User: The target is the two-component-system connector protein AriR from Enterobacterales.

Target sequence: MDSGEDDNEKILELIGSIARKLLSQKGIARKDDLINALEFLSKSTADPRVRENSIRAIQMLSDRIH

Starting nanobody: QVQLQESGGGLVQAGGSLRLSCAASRSISRFSTLNWYRQPPGMQRELVATILSFGFTMYADSVKGRFTISRDRARNTVYLQMNSLKPEDTGVYYCNARRRRSGSTEATDYWGQGTQVTVSS

Co-folded model of the target and the binder:
């Protein structure tokens, strides 16, 4: 269960990194934009950890803002 | 109910350039993302570029710096500018439009029929 907390921290870091890129480029980081960017990562990456973290990030965003 | 039509494929020598176009039968502003995929011979279809609804772009590592996705909302067209082409870029290129309801993980995909790109050495 300690590894699950480390995974959550990595998921939040991933969300934060994408949000910063969206804000710097467009000044807006809406939930749907984050989800769409994470979806790209999940479909374009060869790294299974990045894929899983992206999927979990999408789930986290969908649950918390709804 | 959404039709996508790709064009601009063909045969080109390594180092060359091609510009693909994808014309949509409906306004491209309604989609969450507009995407280009490719399917190399004997391989699975892979996502190479995306443009989000407000213009943010993302690329697969294999095409970064060489490919540029763009759109023209007035013409309902998505483009893929492909520069510095390599033989490994050979494949069928598909346009994809994806619509997600706000706050949902559910999405609908619309696909074009594909356009062949062949890069010879």
């Amino acid at each position: 269960m300690d590894s699950g907390e480390d995974d959550n921290e990595k998921i939040l870091e991933l969300i934060g990194s994408i949000a910063r890129k969206l804000l710097s480029q467009k000044g807006i980081a809406r939930k749907d934009d984050l989800i769409n960017a994470l979806e790209f990562l999940s479909k374009s990456t060869a790294d299974p950890r990045v894929r899983e973290n992206s999927i979990r990030a999408i789930q986290m965003l969908s649950d918390r803002i709804h | 109910q959404v039709q996508l039509q790709e064009s601009g494929g063909g045969l080109v020598q390594a180092g060359g350039s091609l510009r693909l176009s994808c014309a949509a039968s409906r306004s491209i502003s309604r989609f969450s993302t507009l995407n280009w995929y490719r399917q190399p011979p004997g391989m699975q279809r892979e996502l190479v570029a995306t443009i989000l609804s407000f213009g943010f772009t993302m690329y697969a590592d294999s095409v970064k710096g060489r490919f540029t996705i763009s759109r023209d909302r007035a013409r309902n067209t998505v483009y893929l500018q492909m520069n510095s082409l390599k033989p490994e870029d050979t494949g069928v290129y598909y346009c994809n439009a994806r619509r997600r309801r706000s706050g949902s993980t559910e999405a609908t995909d619309y696909w074009g029929q594909g356009t062949q790109v062949t890069v010879s050495s």

Advisor: All structures and binding changes described here are predicted, not measured.

User: Numbering each chain sequentially, the nanobody's CDR3 Arg100 packs against target Ile35, hydrogen-bonds to Asn36 and forms a salt bridge with Glu39. Would you expect R100H to loosen the hold?

Advisor: Yes, the predicted hold loosens, with no reliable pose. Histidine probably lacks the reach and charge to engage Glu39. The starting design remains the incumbent.

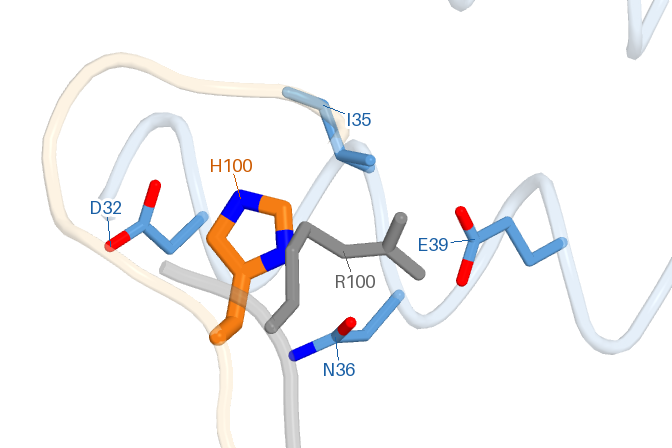
R100H near target Asp32, Ile35, Asn36 and Glu39, with the old side chain gray, the new orange and target residues blue. In every panel, a dashed line is a polar contact in that particular model; the text follows the consensus of the predictions, so the two can differ.

User: In CDR2, Leu52 rests against target Asn36. Does L52R improve recognition?

Advisor: No, predicted recognition worsens, and the binder's placement is uncertain. A long, charged side chain may suit this packing site poorly.

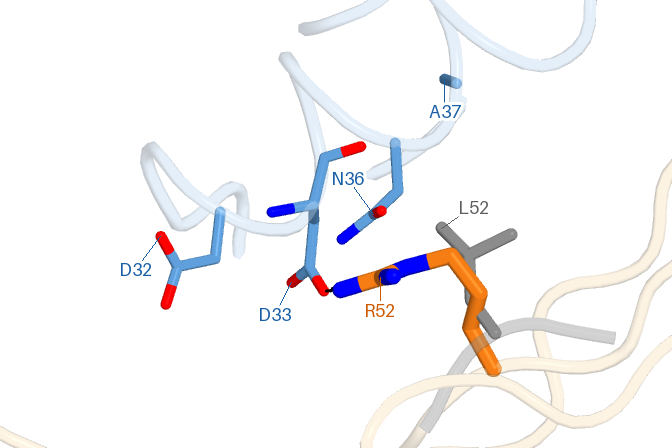
L52R with target Asp32, Asp33, Asn36 and Ala37.

User: Classify the effect on binding of L52F, at that same Asn36 contact.

Advisor: Increased, in the prediction, making this the incumbent. Phe52 covers target Asp33, Asn36 and Ala37, and that broader packing may explain the gain. Binder Leu47 also gains a backbone hydrogen bond with target Lys43, while binder Phe54 loses its bond to Lys26.

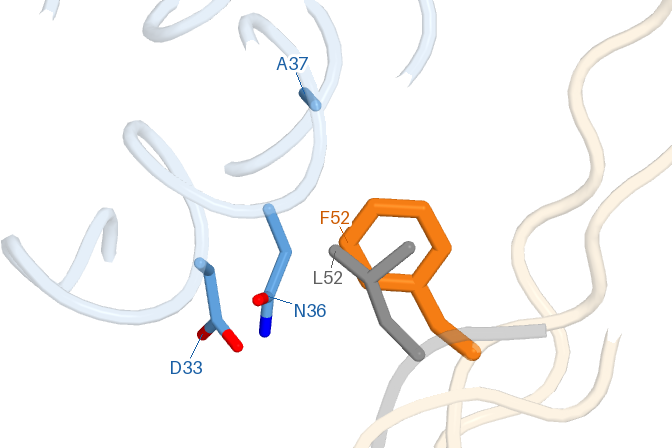
L52F with target Asp33, Asn36 and Ala37.

User: CDR2's Phe56 lies against target Lys21, Leu22 and Gln25. What happens to binding with F56I?

Advisor: It likely drops sharply, and no dependable pose emerges. Isoleucine is hydrophobic too, but probably cannot cover this patch as a flat ring does.

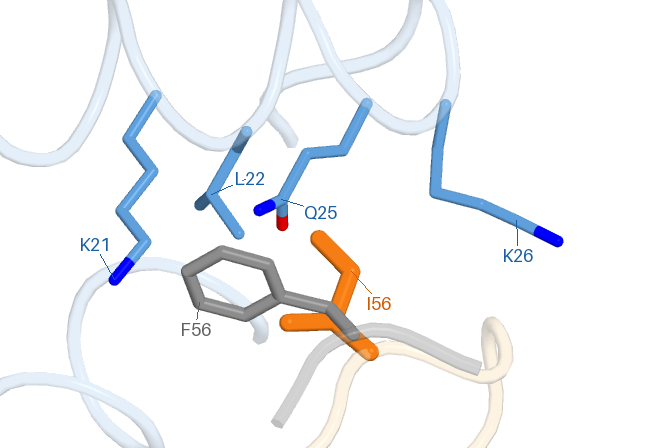
F56I with target Lys21, Leu22, Gln25 and Lys26.

User: CDR3's Arg98 pairs with target Glu39 but sits near the positive Lys43. Real talk, is R98Y bad news?

Advisor: Yes, predicted binding suffers badly, with the pose unresolved. Losing the salt bridge plausibly outweighs any relief from repulsion.

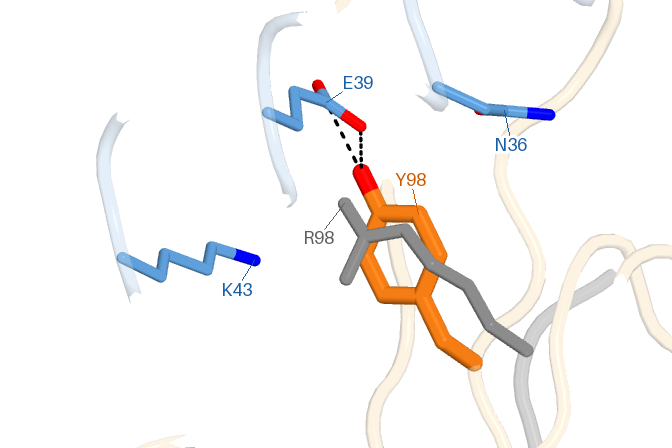
R98Y with target Asn36, Glu39 and Lys43.

User: CDR2's Thr50 packs against target Phe40. Which direction does binding move with T50Y?

Advisor: Steeply downward in the model, which cannot place the binder convincingly. Tyrosine may be too bulky for this space.

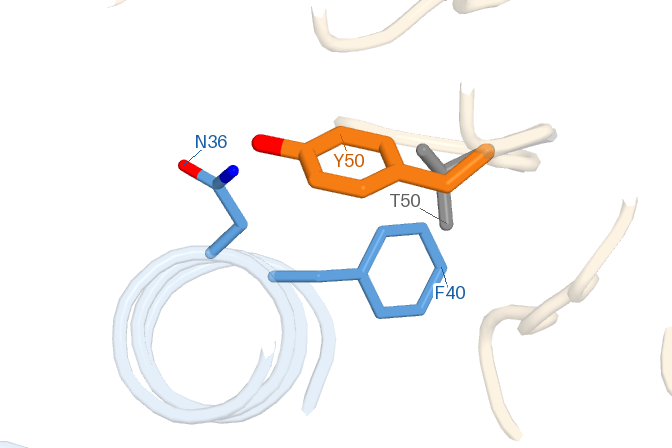
T50Y with target Asn36 and Phe40.

User: CDR2's Tyr59 only grazes target Phe40. Would you expect Y59S to loosen the hold?

Advisor: No, the predicted hold is about the same, and the incumbent stays. Serine also grazes Phe40, suggesting the ring contributes little.

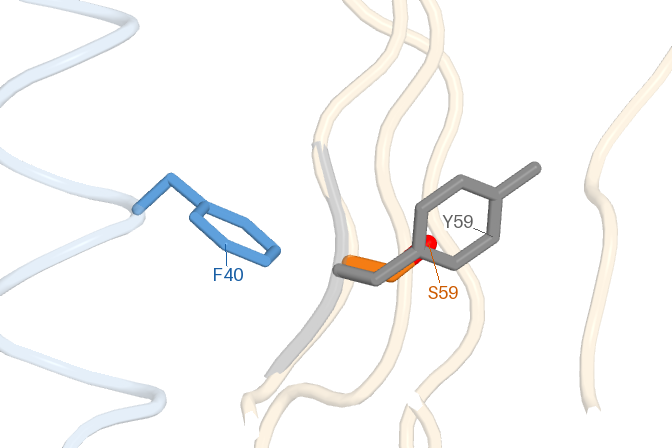
Y59S with target Phe40.

User: Its neighbor Met58 contacts target Ala37, Phe40 and Leu41. Does M58L improve recognition?

Advisor: No, predicted recognition is far worse, without a trustworthy pose. This hydrophobic patch may need methionine's flexible, unbranched shape.

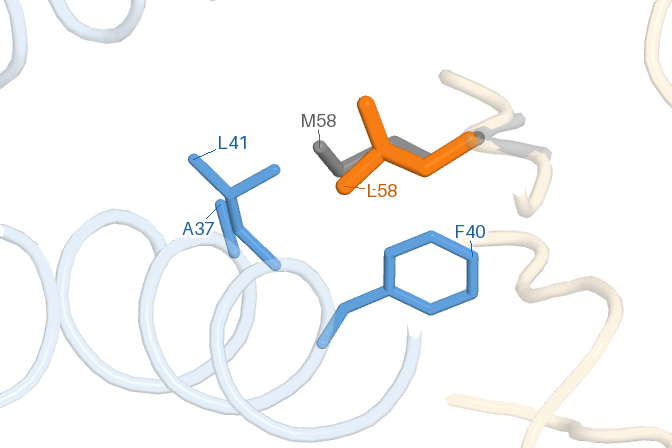
M58L with target Ala37, Phe40 and Leu41.

User: Classify the effect of Y59R, again at the fringe of target Phe40.

Advisor: Essentially unchanged in the prediction, so it is not kept. Arginine makes the same glancing contact, consistent with a tolerant edge position.

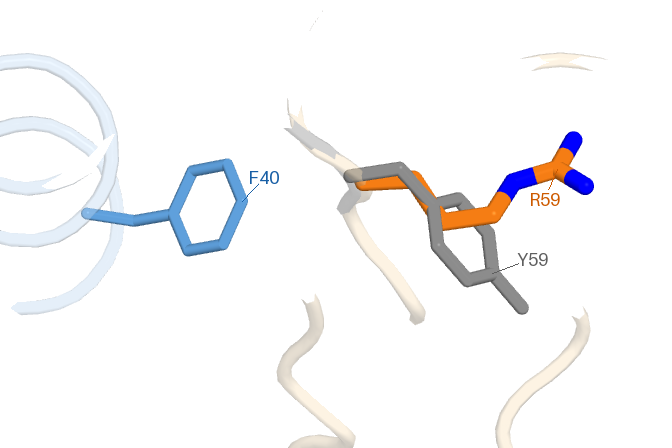
Y59R with target Phe40.

User: Phe52 covers target Asp33, Asn36 and Ala37, while Tyr59 skims Phe40. What happens with F52K/Y59F?

Advisor: Binding likely falls a long way, and the pose is unclear. Neither substitution is isolated, though the earlier results at both positions make Lys52 the likelier cause.

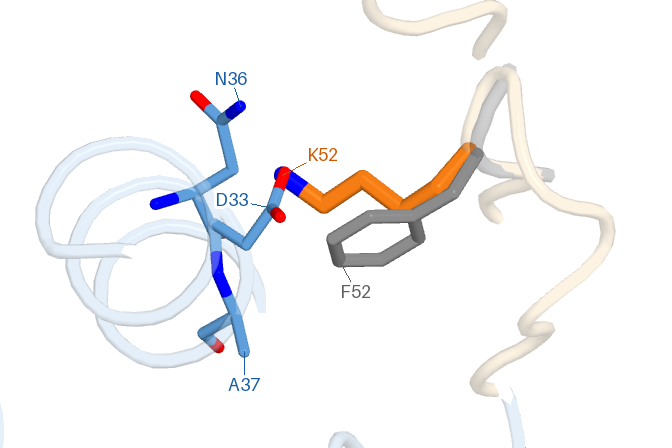
F52K, laid onto the earlier design's pose, with target Asp33, Asn36 and Ala37.

User: CDR3's Ser104 just brushes target Asp32. Is S104T bad news?

Advisor: No, good news: predicted binding rises, and this becomes the incumbent. Thr104 lightly touches target Ile35 instead, a contact too faint to explain the gain.

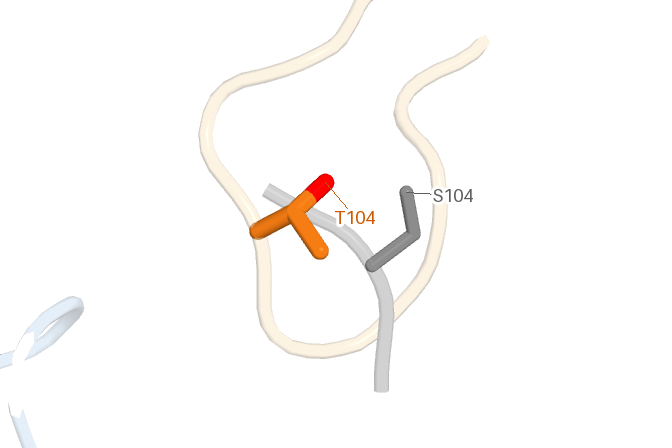
S104T, with no target residue close enough to be drawn.

User: Phe56 now packs against target Leu22 and Gln25. Which way does binding move with F56P?

Advisor: Far downward in the prediction, with no settled pose. Proline removes the aromatic surface and may also distort CDR2.

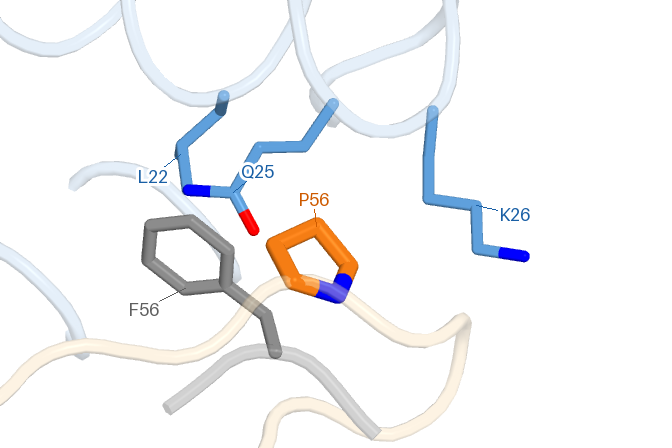
F56P with target Leu22, Gln25 and Lys26.

User: Thr50 meets target Phe40, and Arg98 pairs with Glu39. Would you expect T50V/R98K to loosen the hold?

Advisor: Yes, it loosens in the model. Val50 still meets Phe40, and Lys98 keeps the salt bridge, still near target Lys43. The contacts do not explain the decline, and neither substitution can be singled out.

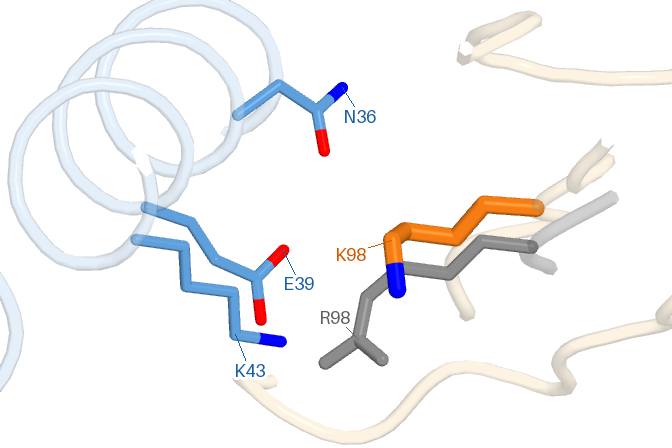
R98K with target Asn36, Glu39 and Lys43.

User: CDR3's Gly103 hydrogen-bonds to target Asp32 through its backbone. Does G103L improve recognition?

Advisor: No, predicted recognition worsens greatly. Leu103 merely brushes target Lys31, Asp32, Ile35 and Ser62, and both it and binder Ser102 lose their bonds to Asp32, although Phe54 gains contact with Gln25. A side chain here probably displaces the loop.

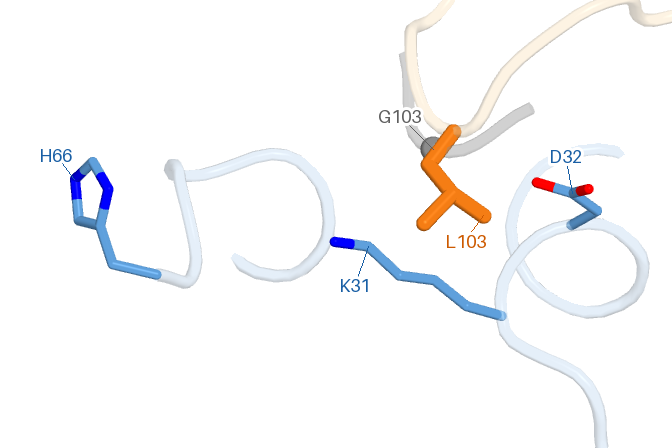
G103L with target Lys31, Asp32 and His66.

User: Phe52 packs against target Asp33, Asn36 and Ala37, and CDR2's Phe54 against Lys26 and Asp33. Classify the effect of F52L/F54S.

Advisor: Increased, by prediction, giving a new incumbent. Leu52 retains Asp33 and Asn36, Ser54 only skims its two partners, and binder Gly103 gains a backbone-to-backbone hydrogen bond with target Asp63. Less bulk in CDR2 may let CDR3 settle better, but neither substitution is tested alone in this background.

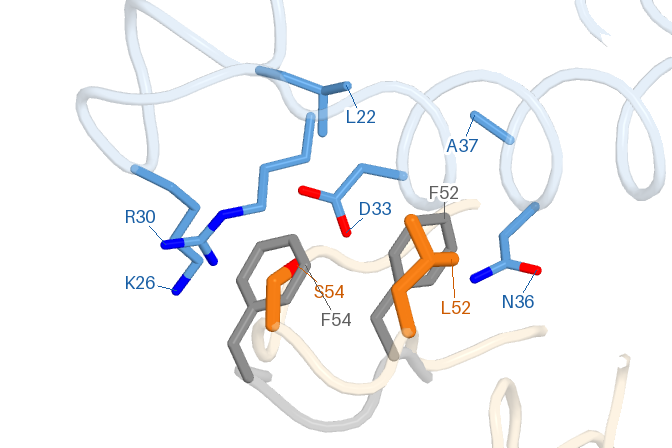
F52L/F54S with target Leu22, Lys26, Arg30, Asp33, Asn36 and Ala37.

User: Phe56 now contacts target Lys21, Leu22, Gln25 and Lys26, and CDR3's Ser102 hydrogen-bonds to Asp32. What happens with F56Y/S102G?

Advisor: Binding likely goes down a great deal. Tyr56 keeps those contacts except Lys26, Gly102 cannot supply serine's hydrogen bond, and Gly103 loses its bond to target Asp63. Weaker CDR3 anchoring could be responsible, as could tyrosine's added hydroxyl.

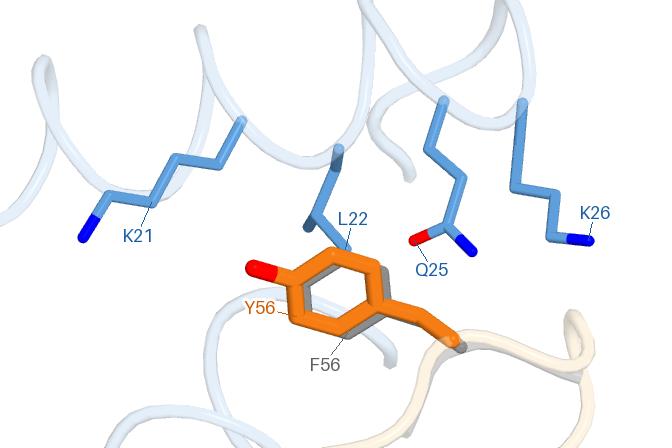
F56Y with target Lys21, Leu22, Gln25 and Lys26.

User: Ser54 skims target Lys26 and Asp33, while Gly103's backbone bonds to Asp32 and Asp63. Is S54T/G103I bad news?

Advisor: Yes, predicted binding suffers heavily. Thr54 adds a faint touch on target Arg30, Ile103 packs against Lys31, Asp32 and Ile65, and binder Arg98 against Glu39. But position 103 loses both hydrogen bonds, and binder Arg100 and Ser102 lose their polar links to Asp32. The resemblance to G103L points toward Ile103, without excluding Thr54.

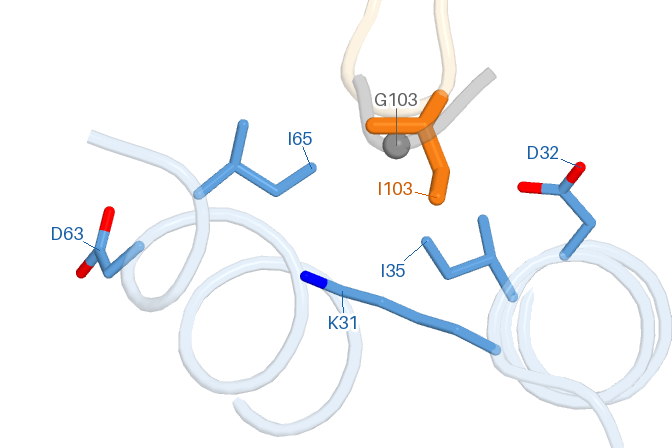
G103I with target Lys31, Asp32, Ile35, Asp63 and Ile65.

User: CDR3's Thr105 lightly touches target Ile58 and Ser62. Which direction does binding move with T105V?

Advisor: Downward in the prediction, so the incumbent stays. Valine keeps both light contacts and adds another with target Ile65, which leaves the loss unexplained.

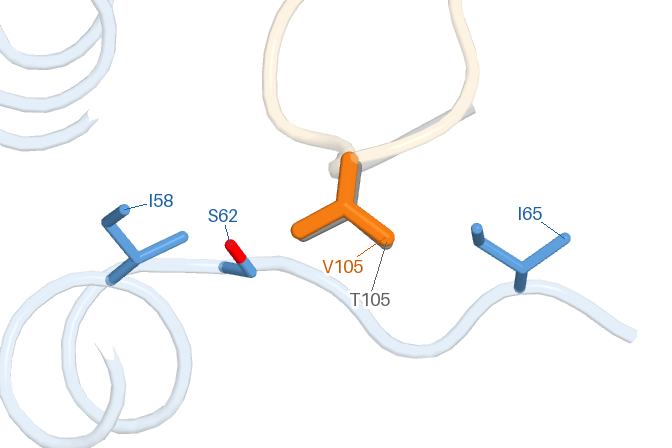
T105V with target Ile58, Ser62 and Ile65.

User: Which design is best overall?

Advisor: The incumbent, carrying F54S/S104T, with position 52 back to leucine. It is predicted to bind far better than the start, and its modelled interface is moderately confident.

Final sequence: QVQLQESGGGLVQAGGSLRLSCAASRSISRFSTLNWYRQPPGMQRELVATILSSGFTMYADSVKGRFTISRDRARNTVYLQMNSLKPEDTGVYYCNARRRRSGTTEATDYWGQGTQVTVSS

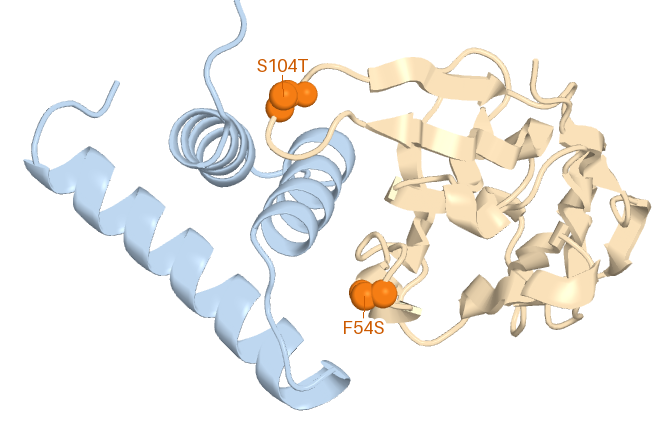
The whole final complex, target pale blue and binder pale orange, with side chains that differ from the start as orange spheres.

User: What does this target want from a binder?

Advisor: The predictions favor closely fitted packing from CDR2: Phe56 against target Lys21, Leu22, Gln25 and Lys26, Met58 against Ala37 and Phe40, and a small Thr50 beside Phe40. Position 52 suits leucine or phenylalanine against target Asn36, with leucine and a small Ser54 the best pairing seen. Framework Leu47 and CDR1's Thr33 add packing but remain untested.

In CDR3, they favor Arg98 and Arg100 pairing with target Glu39, and Arg100, Ser102 and Gly103 bonding to Asp32. Gly103 also reaches target Asp63, and Thr104 packs against Ile65 in the final model. Threonine is preferred to valine at 105, while position 59 tolerates serine or arginine.

They disfavor positive charge at 52, bulk at 50 or 103, leucine at 58, and losing the ring at 56 or either arginine. Extra hydrophobic contact does not appear to compensate for breaking the polar network around target Asp32.